# Varying a nanobody against a bacterial dsDNA-mimic protein

The surface that this nanobody covered on its target, a bacterial dsDNA-mimic protein, was built mainly from an acidic helix and a neighbouring strand with an exposed backbone edge. Nonpolar side chains lay between the two, and more acidic groups lined the rim.

Target sequence: MHDVELWSLDELCDHAFAIFEELAVDNLTASDYQAYQQHYESQSYVDLVPPGEGWEELAGTELDPQLHFEAQIGLAGEAGAPDRVLARILLSRDKDESLCHALWRGQF

Starting nanobody: EVQLVESGGGLVQPGGSLTLSCAASGFTVSNGSSAWYRQAPGKKRELVAGISSSGNKKYMDSVKGRFTISRDNAKNSVYLQMNSLRAEDTAVYYCATWVLLSEGDGARFRRLWGQGTLVTVSS

Predicted complex (target, then binder):
């Protein structure tokens, strides 16, 4: 275990979702963002998973599986429909590390 | 079925107090972070206060010293104590939480919102 101060997973989830909201403002029209808030926001999820392939190249650094997570933010499917990933965000649990790379993946 | 139900809103005079309650059912509220948001007409929804699974609390600047967020794990509920209320605190207040659905190689959190409770601060 590291001596660094770590986000709990739900705190990391809050952090990831805040970044997603900024991405949504940047990538959606005002009307689409309003539609997200009115109709889809209750379906939102965050998956915190080990980083997938390609992140070390994009980030320009080696990743530590004890510290680094991929947050997948999306909309949960209803009644057996598939989930929709809207963003993938590389984050660190280390409160002092400013690692952040974000990829917008979605439309509503 | 998971659900959040807010209560405790109402009409109060400036300087008064209210306690908002958010009762969670179908999941354990302490396994994720919870927050109170508010939205006044014509304004963006804003984070008022939050509490994490570890008990860490955060507040927007304008409510620090006046509002207190808390959680009662035995009642599976989150509270917002609002003191020294001002007209600008008038809004619909929403409880929101991250529901931890699964663990394993990673964790999935699902966003859940209540329906809102109206707070009106007026003389």
């Amino acid at each position: 275990m590291h001596d660094v101060e770590l986000w709990s997973l739900d705190e990391l989830c809050d952090h990831a979702f805040a970044i997603f909201e900024e991405l949504a403002v940047d990538n959606l029209t005002a009307s689409d963002y309003q539609a997200y808030q009115q109709h889809y926001e209750s379906q939102s999820y965050v998956d915190l998973v080990p980083p997938g392939e390609g992140w070390e190249e994009l980030a320009g650094t080696e990743l530590d599986p004890q510290l680094h997570f991929e947050a997948q933010i999306g909309l949960a499917g209803e009644a057996g429909a598939p989930d929709r990933v809207l963003a993938r965000i590389l984050l660190s649990r280390d409160k002092d590390e400013s690692l952040c790379h974000a990829l917008w993946r979605g439309q509503f | 079925e998971v659900q959040l139900v807010e209560s405790g809103g109402g009409l109060v005079q400036p300087g008064g107090s209210l306690t908002l309650s958010c009762a969670a059912s179908g999941f354990t509220v302490s396994n994720g972070s919870s927050a109170w948001y508010r939205q006044a007409p014509g304004k963006k929804r804003e984070l008022v206060a939050g509490i994490s699974s570890s008990g860490n609390k955060k507040y927007m600047d304008s409510v620090k010293g006046r509002f207190t967020i808390s959680r009662d794990n035995a009642k599976n509920s989150v509270y917002l104590q609002m003191n020294s209320l001002r007209a600008e605190d008038t809004a619909v207040y929403y409880c929101a939480t991250w529901v931890l659905l699964s663990e394993g190689d990673g964790a999935r959190f699902r966003r859940l919102w209540g329906q809102g409770t109206l707070v009106t601060v007026s003389s």

Structures and outcomes alike were computed rather than measured, with each effect judged by comparing predicted interfaces. Residues are numbered sequentially along each chain, without an antibody numbering scheme.

At the start, the nanobody's first two binding loops, CDR1 and CDR2, met the target helix at Asp10, Glu11 and Asp14. The third, CDR3, ran along the target strand from Ser44 to Leu48. Each round made one or more replacements in the baseline, the best nanobody up to that point.

## Round 1: Trp98 to Tyr

Trp98 in CDR3 rested against the target's Cys13, Phe17, Tyr45 and Val46 and hydrogen-bonded to Asp14. Replacing it with tyrosine was predicted to diminish binding, so tryptophan stayed.

Tyr98 touched only the helix, at Cys13, Asp14 and Phe17. Its polar hydroxyl may have been a poor match for this largely nonpolar patch.

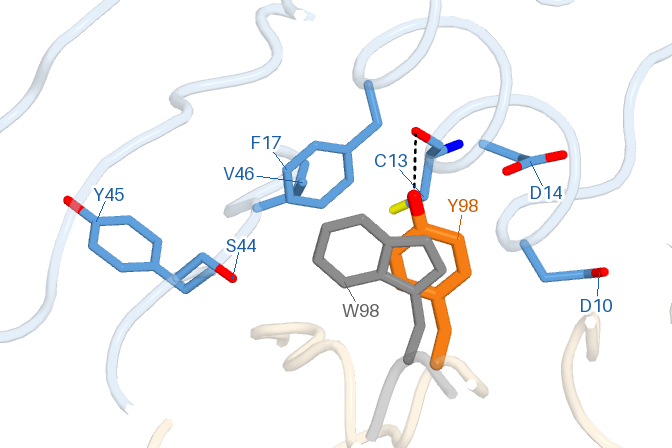
Trp98 to Tyr, with the old side chain in gray, the new one in orange and target residues, including Cys13, Asp14 and Phe17, in blue. Throughout, dashed lines are the polar contacts of just the one model drawn; only those that persist from model to model count as bonds in the text.

## Round 2: Trp98 to Leu

The same tryptophan, spanning the target's helix and strand, next became leucine. Predicted binding was essentially unchanged, and the baseline kept Trp98.

Leu98 leaned on the target's Asp10 and Phe17. Elsewhere, the nanobody gained contacts with Pro50 and Phe17 and lost one with Leu48. Apparently a fairly large nonpolar side chain could serve here without an aromatic ring or a hydrogen bond to Asp14.

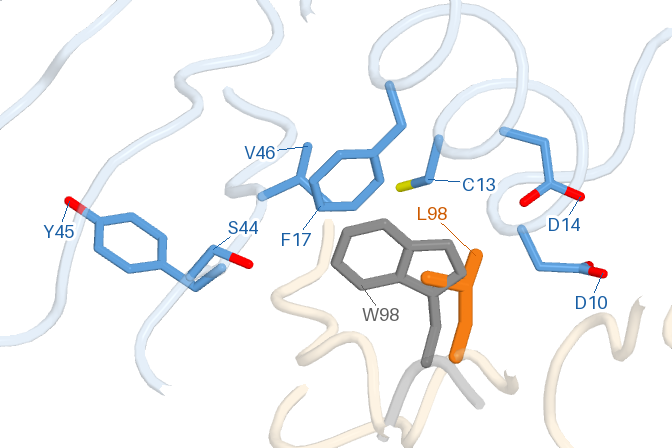
Trp98 to Leu, with target residues including Asp10, Phe17 and Tyr45.

## Round 3: Ala107 to His

Ala107 in CDR3, which shared a backbone hydrogen bond with the target's Leu48, was replaced with histidine. The variant was expected to be a stronger binder and became the baseline.

His107 preserved that bond and also reached the target's Leu9. Covering this nonpolar side chain was a plausible source of the gain.

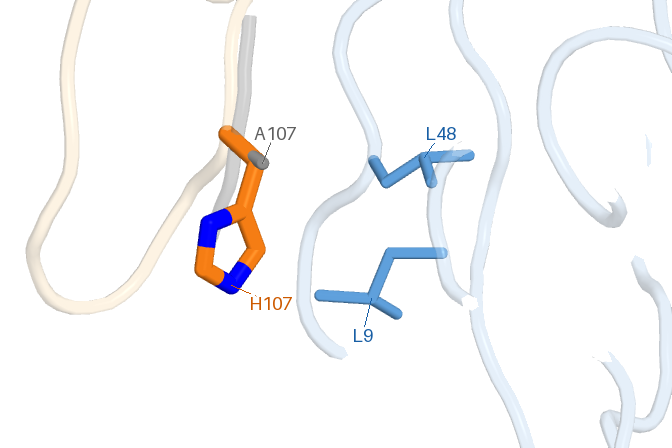
Ala107 to His beside the target's Leu9 and Leu48.

## Round 4: Ser52 to Tyr, Ser53 to Arg and Arg111 to Leu

In CDR2, Ser52 hydrogen-bonded to the target's Glu11 and Ser53 to its Asp10. Arg111 in CDR3 paired with the backbone of the target's Ser44. Together, the three replacements were predicted to diminish binding sharply, and none was kept.

Tyr52 bonded to Asp14, Arg53 retained only the backbone hydrogen bond to Asp10, and Leu111 touched Phe17 while still pairing with Ser44. The nanobody's Ser33 and Ser54 lost hydrogen bonds to the helix. Bulkier side chains may have disturbed this close polar network, although no single replacement could be blamed.

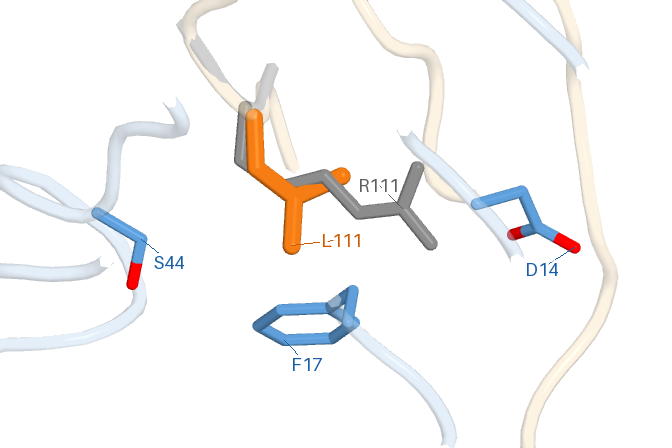
Arg111 to Leu near the target's Asp14, Phe17 and Ser44.

## Round 5: Trp98 to Arg

Arginine took the place of Trp98, which lay on the target's nonpolar patch and bonded to its Asp14. The result was expected to be a much weaker binder, leaving the baseline as it was.

Arg98 formed a salt bridge with Asp14 and touched Cys13, but gave up Phe17, Tyr45 and Val46. The nanobody's Arg111 also lost its backbone bond to Ser44. One charge pair probably could not repay the cost of putting a charged group in nonpolar surroundings.

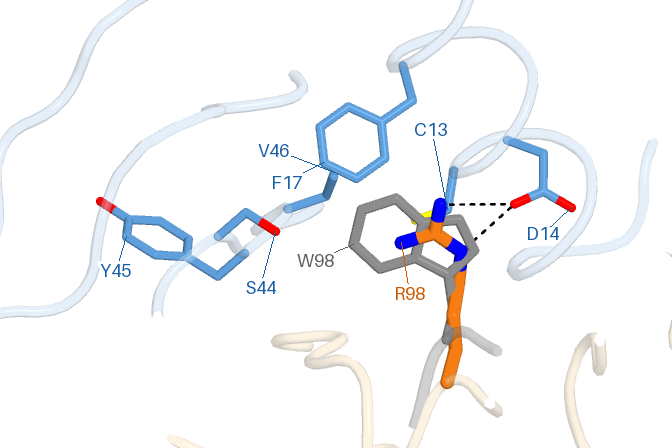
Trp98 to Arg, with target residues including Cys13, Asp14 and Ser44.

## Round 6: Trp98 to Ala

This round exchanged Trp98, with its contacts on both helix and strand, for alanine. The replacement was predicted to diminish binding and was dropped.

Ala98 only grazed the target's Cys13 and Asp14. New salt bridges appeared elsewhere, from the nanobody's Lys44 to the target's Asp26 and from its Arg111 to Asp14, while hydrogen bonds to Asp10 and Glu11 disappeared. A methyl group was presumably too small to cover the patch as tryptophan or leucine had.

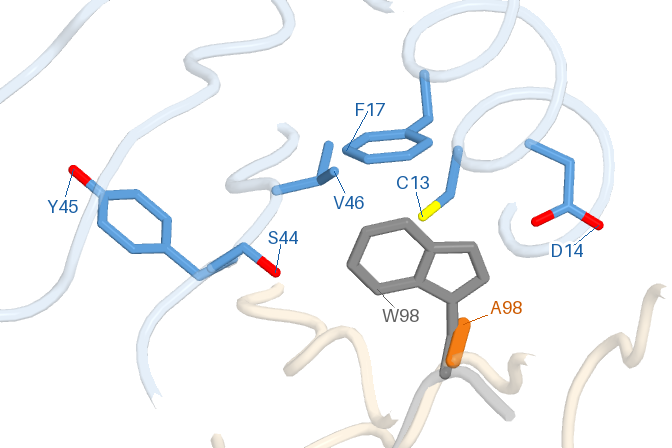
Trp98 to Ala, with target residues including Cys13, Asp14 and Phe17.

## Round 7: Ser33 to Tyr, Glu103 to Lys and Arg108 to Lys

Ser33 in CDR1 hydrogen-bonded to the target's Asp10 and Asp14. In CDR3, Glu103 had no lasting contact, while Arg108 lay against the target's Tyr45 and Asp47 and formed salt bridges with Asp47 and Asp83. The combination was predicted to boost binding, and all three replacements entered the baseline.

Tyr33 spread across Asp10, Glu11 and Asp14. Lys103 stayed clear of the target, and Lys108 kept arginine's contacts except the Asp47 salt bridge. Among other gains, the nanobody's Lys58 formed a salt bridge with Asp14. Broader coverage of the helix and a more positive charge near an acidic target could both have helped, but this round did not separate them.

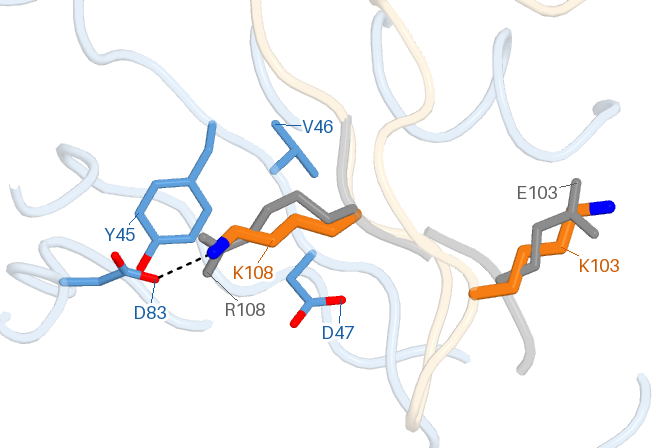
Arg108 to Lys and Glu103 to Lys, with the target's Tyr45, Val46, Asp47 and Asp83.

## Round 8: His107 to Ala

His107, which touched the target's Leu9 and paired with the Leu48 backbone, was returned to alanine. This design was expected to be a stronger binder and took over as the baseline.

Ala107 now made both contacts itself, and the nanobody's Asp105 settled against the target's Pro50. With Leu9 within alanine's reach, histidine's bulk may have had nothing left to offer. The contacts did not fully explain the reversal, but it showed why an earlier replacement is worth retesting after its neighbours change.

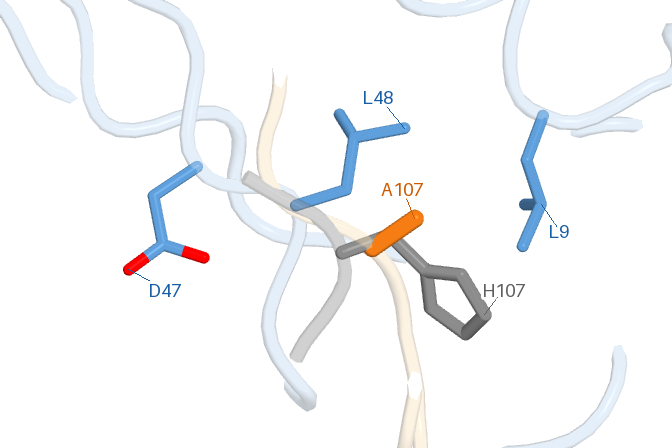
His107 to Ala beside the target's Leu9, Asp47 and Leu48.

## Round 9: Ser53 to Tyr

Ser53 in CDR2 held the target's Asp10 through backbone and side-chain hydrogen bonds. Tyrosine here was predicted to diminish binding greatly, so serine remained.

Tyr53 made neither bond and lay against Glu11, which the nanobody's Tyr33 no longer touched. The position seemed to need a small polar residue that could sit close to the Asp10 carboxylate.

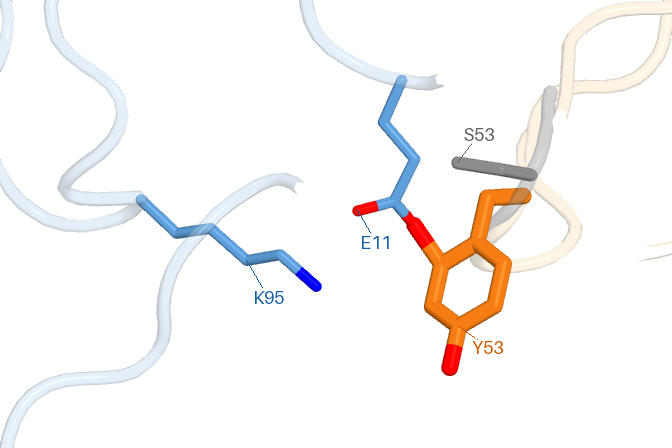
Ser53 to Tyr near the target's Glu11 and Lys95, with the old binder superimposed on the new pose.

## Round 10: Asn56 to Asp, Asp105 to Leu and Lys108 to Tyr

Asn56 in CDR2 hydrogen-bonded to the target's Glu11. In CDR3, Asp105 touched the target's Pro50, and Lys108 met its Tyr45, Asp47 and Asp83. With all three replaced, the nanobody was expected to be a far weaker binder and was set aside.

Its position on the target shifted. Asp56 and Leu105 found no stable partners, and Tyr108 merely brushed Val46. Placing a negative charge near Glu11 and removing a positive one from Asp83 were both plausible causes.

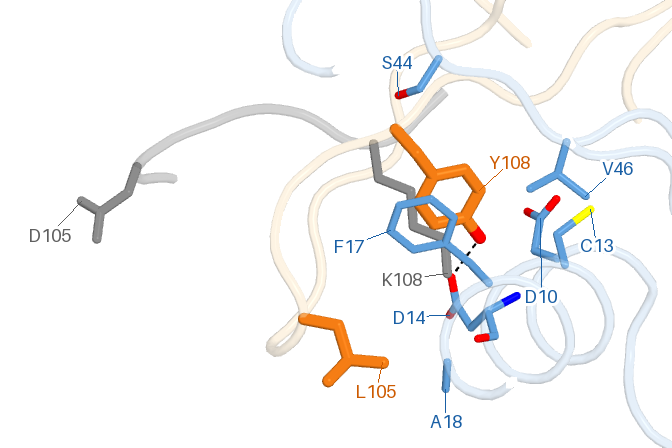
Lys108 to Tyr and Asp105 to Leu, with target residues including Phe17, Ser44 and Val46, and the old binder superimposed on the new pose.

## Round 11: Tyr33 to Ser

Tyr33, lying across the target's Asp10, Glu11 and Asp14, went back to serine. The reversion was predicted to diminish binding, and tyrosine was retained.

Ser33 recovered hydrogen bonds to Asp10 and Asp14 but did not reach Glu11. The nanobody's Arg111 lost a salt bridge with Asp14, and its Trp98 lost some packing. This single replacement isolated a benefit from Tyr33, probably because the ring covered the helix and supported neighbouring contacts.

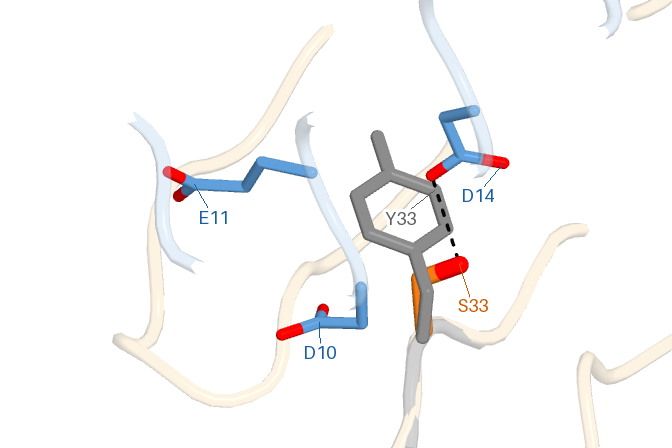
Tyr33 to Ser against the target's Asp10, Glu11 and Asp14.

## Round 12: Tyr33 to Ser, Trp98 to Leu and Lys108 to Arg

Tyr33 covered the target's acidic helix, Trp98 its nonpolar patch, and Lys108 its Tyr45, Asp47 and Asp83. The triple replacement gave what was expected to be a weaker binder, and the baseline stood.

Ser33 hydrogen-bonded to the helix, Leu98 touched Asp10, Cys13 and Phe17, and Arg108 regained the Asp47 salt bridge. However, the nanobody's Lys58, Asp105 and Ala107 each lost a contact. Removing Tyr33 might alone have accounted for the outcome, given round 11.

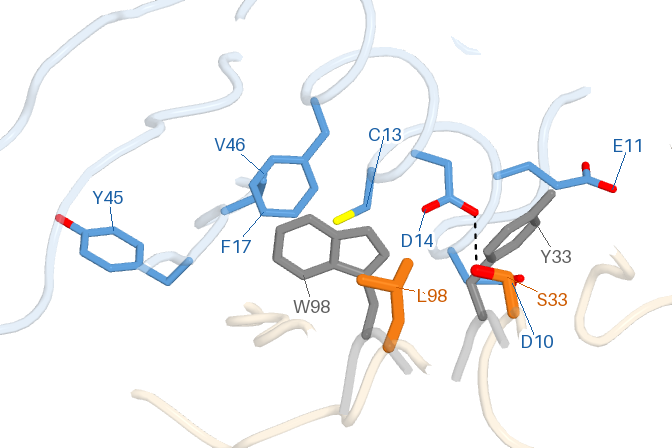
Trp98 to Leu and Tyr33 to Ser, with target residues including Asp10, Cys13, Asp14 and Phe17.

## Round 13: Gly32 to Ala, Tyr33 to Arg and Phe109 to Leu

Gly32 in CDR1 lightly touched the target's Asp10, next to where Tyr33 lay on the helix. Phe109 in CDR3 nestled against the target's Leu9, Asp10 and Cys13 and paired with the Val46 backbone. These replacements were predicted to diminish binding severely and were discarded.

The variant could not be placed reliably on the target, so its contacts offered no explanation. Losing two aromatic rings from the helix face was one possible cause.

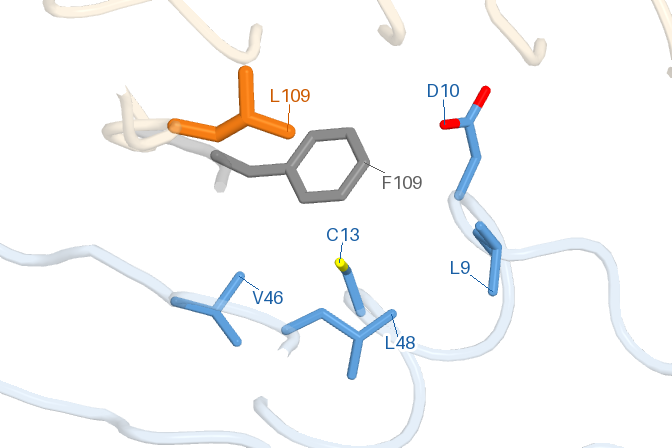
Phe109 to Leu, with target residues including Leu9, Cys13 and Val46.

## Round 14: Gly106 to Ala

Gly106 in CDR3 skimmed the target's Leu9, Leu48 and Phe69. With alanine there, the nanobody was expected to be a weaker binder, so glycine stayed.

Ala106 made only faint contact with the target's Leu48 and Val49, and the adjacent Asp105 came away from the target's Pro50. Glycine allows backbone angles that other residues resist, and the loop may have relied on that freedom.

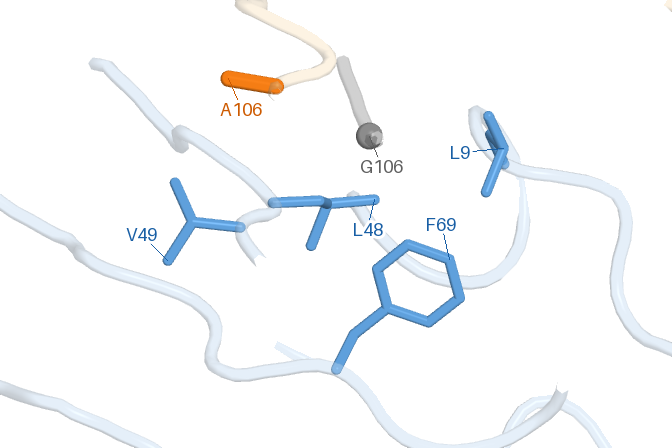
Gly106 to Ala near the target's Leu9, Leu48, Val49 and Phe69.

## Round 15: Gly32 to Lys, Tyr33 to Asn and Trp98 to Tyr

Gly32 sat at the edge of the target's Asp10, Tyr33 covered three acidic helix residues, and Trp98 linked helix and strand. Changing all three was predicted to diminish binding by a wide margin, and the baseline was unaltered.

The nanobody moved, leaving Lys32 and Asn33 without persistent contacts and Tyr98 against only the target's Tyr45. Its Ser52 and Ser53 also lost their hydrogen bonds to the helix. Giving up Tyr33 and Trp98 together likely loosened that side of the interface, though Lys32 may have contributed.

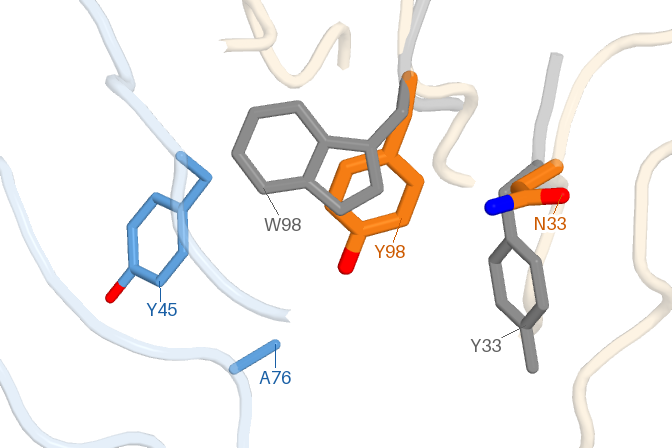
Trp98 to Tyr and Tyr33 to Asn, with the target's Tyr45 and Ala76 and the old binder superimposed on the new pose.

## Round 16: Ala107 to Tyr, Lys108 to Tyr and Arg111 to Leu

In CDR3, Ala107 and Arg111 paired with the target's backbone at Leu48 and Ser44, while Lys108 and Arg111 formed salt bridges with its Asp83 and Asp14, respectively. The variant was expected to be a much weaker binder and was not adopted.

No dependable arrangement of the complex emerged. Removing two positive charges and crowding the strand with two rings might have been responsible, but there were no reliable contacts to check this against.

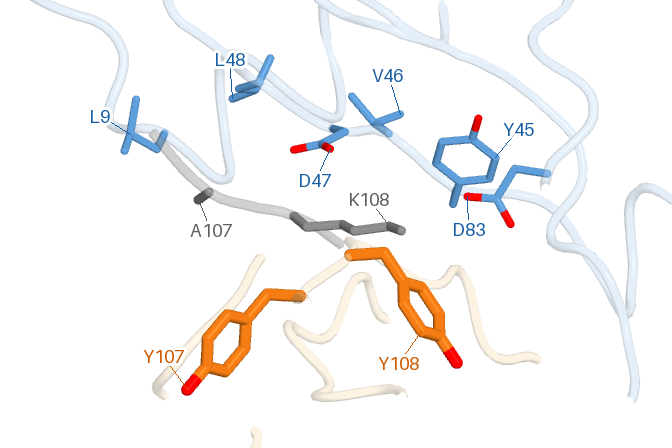
Lys108 to Tyr and Ala107 to Tyr, with target residues including Leu9, Asp47 and Asp83, and the variant superimposed on the earlier design's pose.

## The best design and what the target favored

The best design came from round 8 and was expected to be a far stronger binder than the start. It carried Ser33 to Tyr, Glu103 to Lys and Arg108 to Lys, of which only position 33 was tested alone.

Final nanobody: EVQLVESGGGLVQPGGSLTLSCAASGFTVSNGYSAWYRQAPGKKRELVAGISSSGNKKYMDSVKGRFTISRDNAKNSVYLQMNSLRAEDTAVYYCATWVLLSKGDGAKFRRLWGQGTLVTVSS

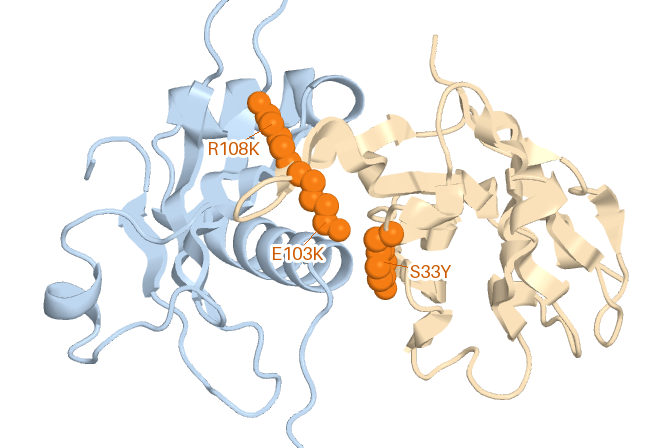
The final complex, with the target in pale blue, the nanobody in pale orange and side chains that differ from the start as orange spheres.

Along the target's acidic helix, the predictions favored tyrosine at nanobody position 33, beside compact hydrogen-bonding residues at 52, 56 and especially 53. Position 98 called for nonpolar bulk: tryptophan served, leucine matched it in the starting design, and tyrosine, alanine and above all arginine fell short.

Along the target strand, the favored designs paired backbones through nanobody positions 107, 109 and 111. They kept glycine at 106 and phenylalanine at 109, with alanine preferred at 107 in the final setting. Positive side chains at 45, 58, 108 and 111 met the target's acids, although their separate contributions were not isolated. The predictions argued against bulk at 53, charge at 98, and combinations that stripped several aromatic contacts or salt bridges at once.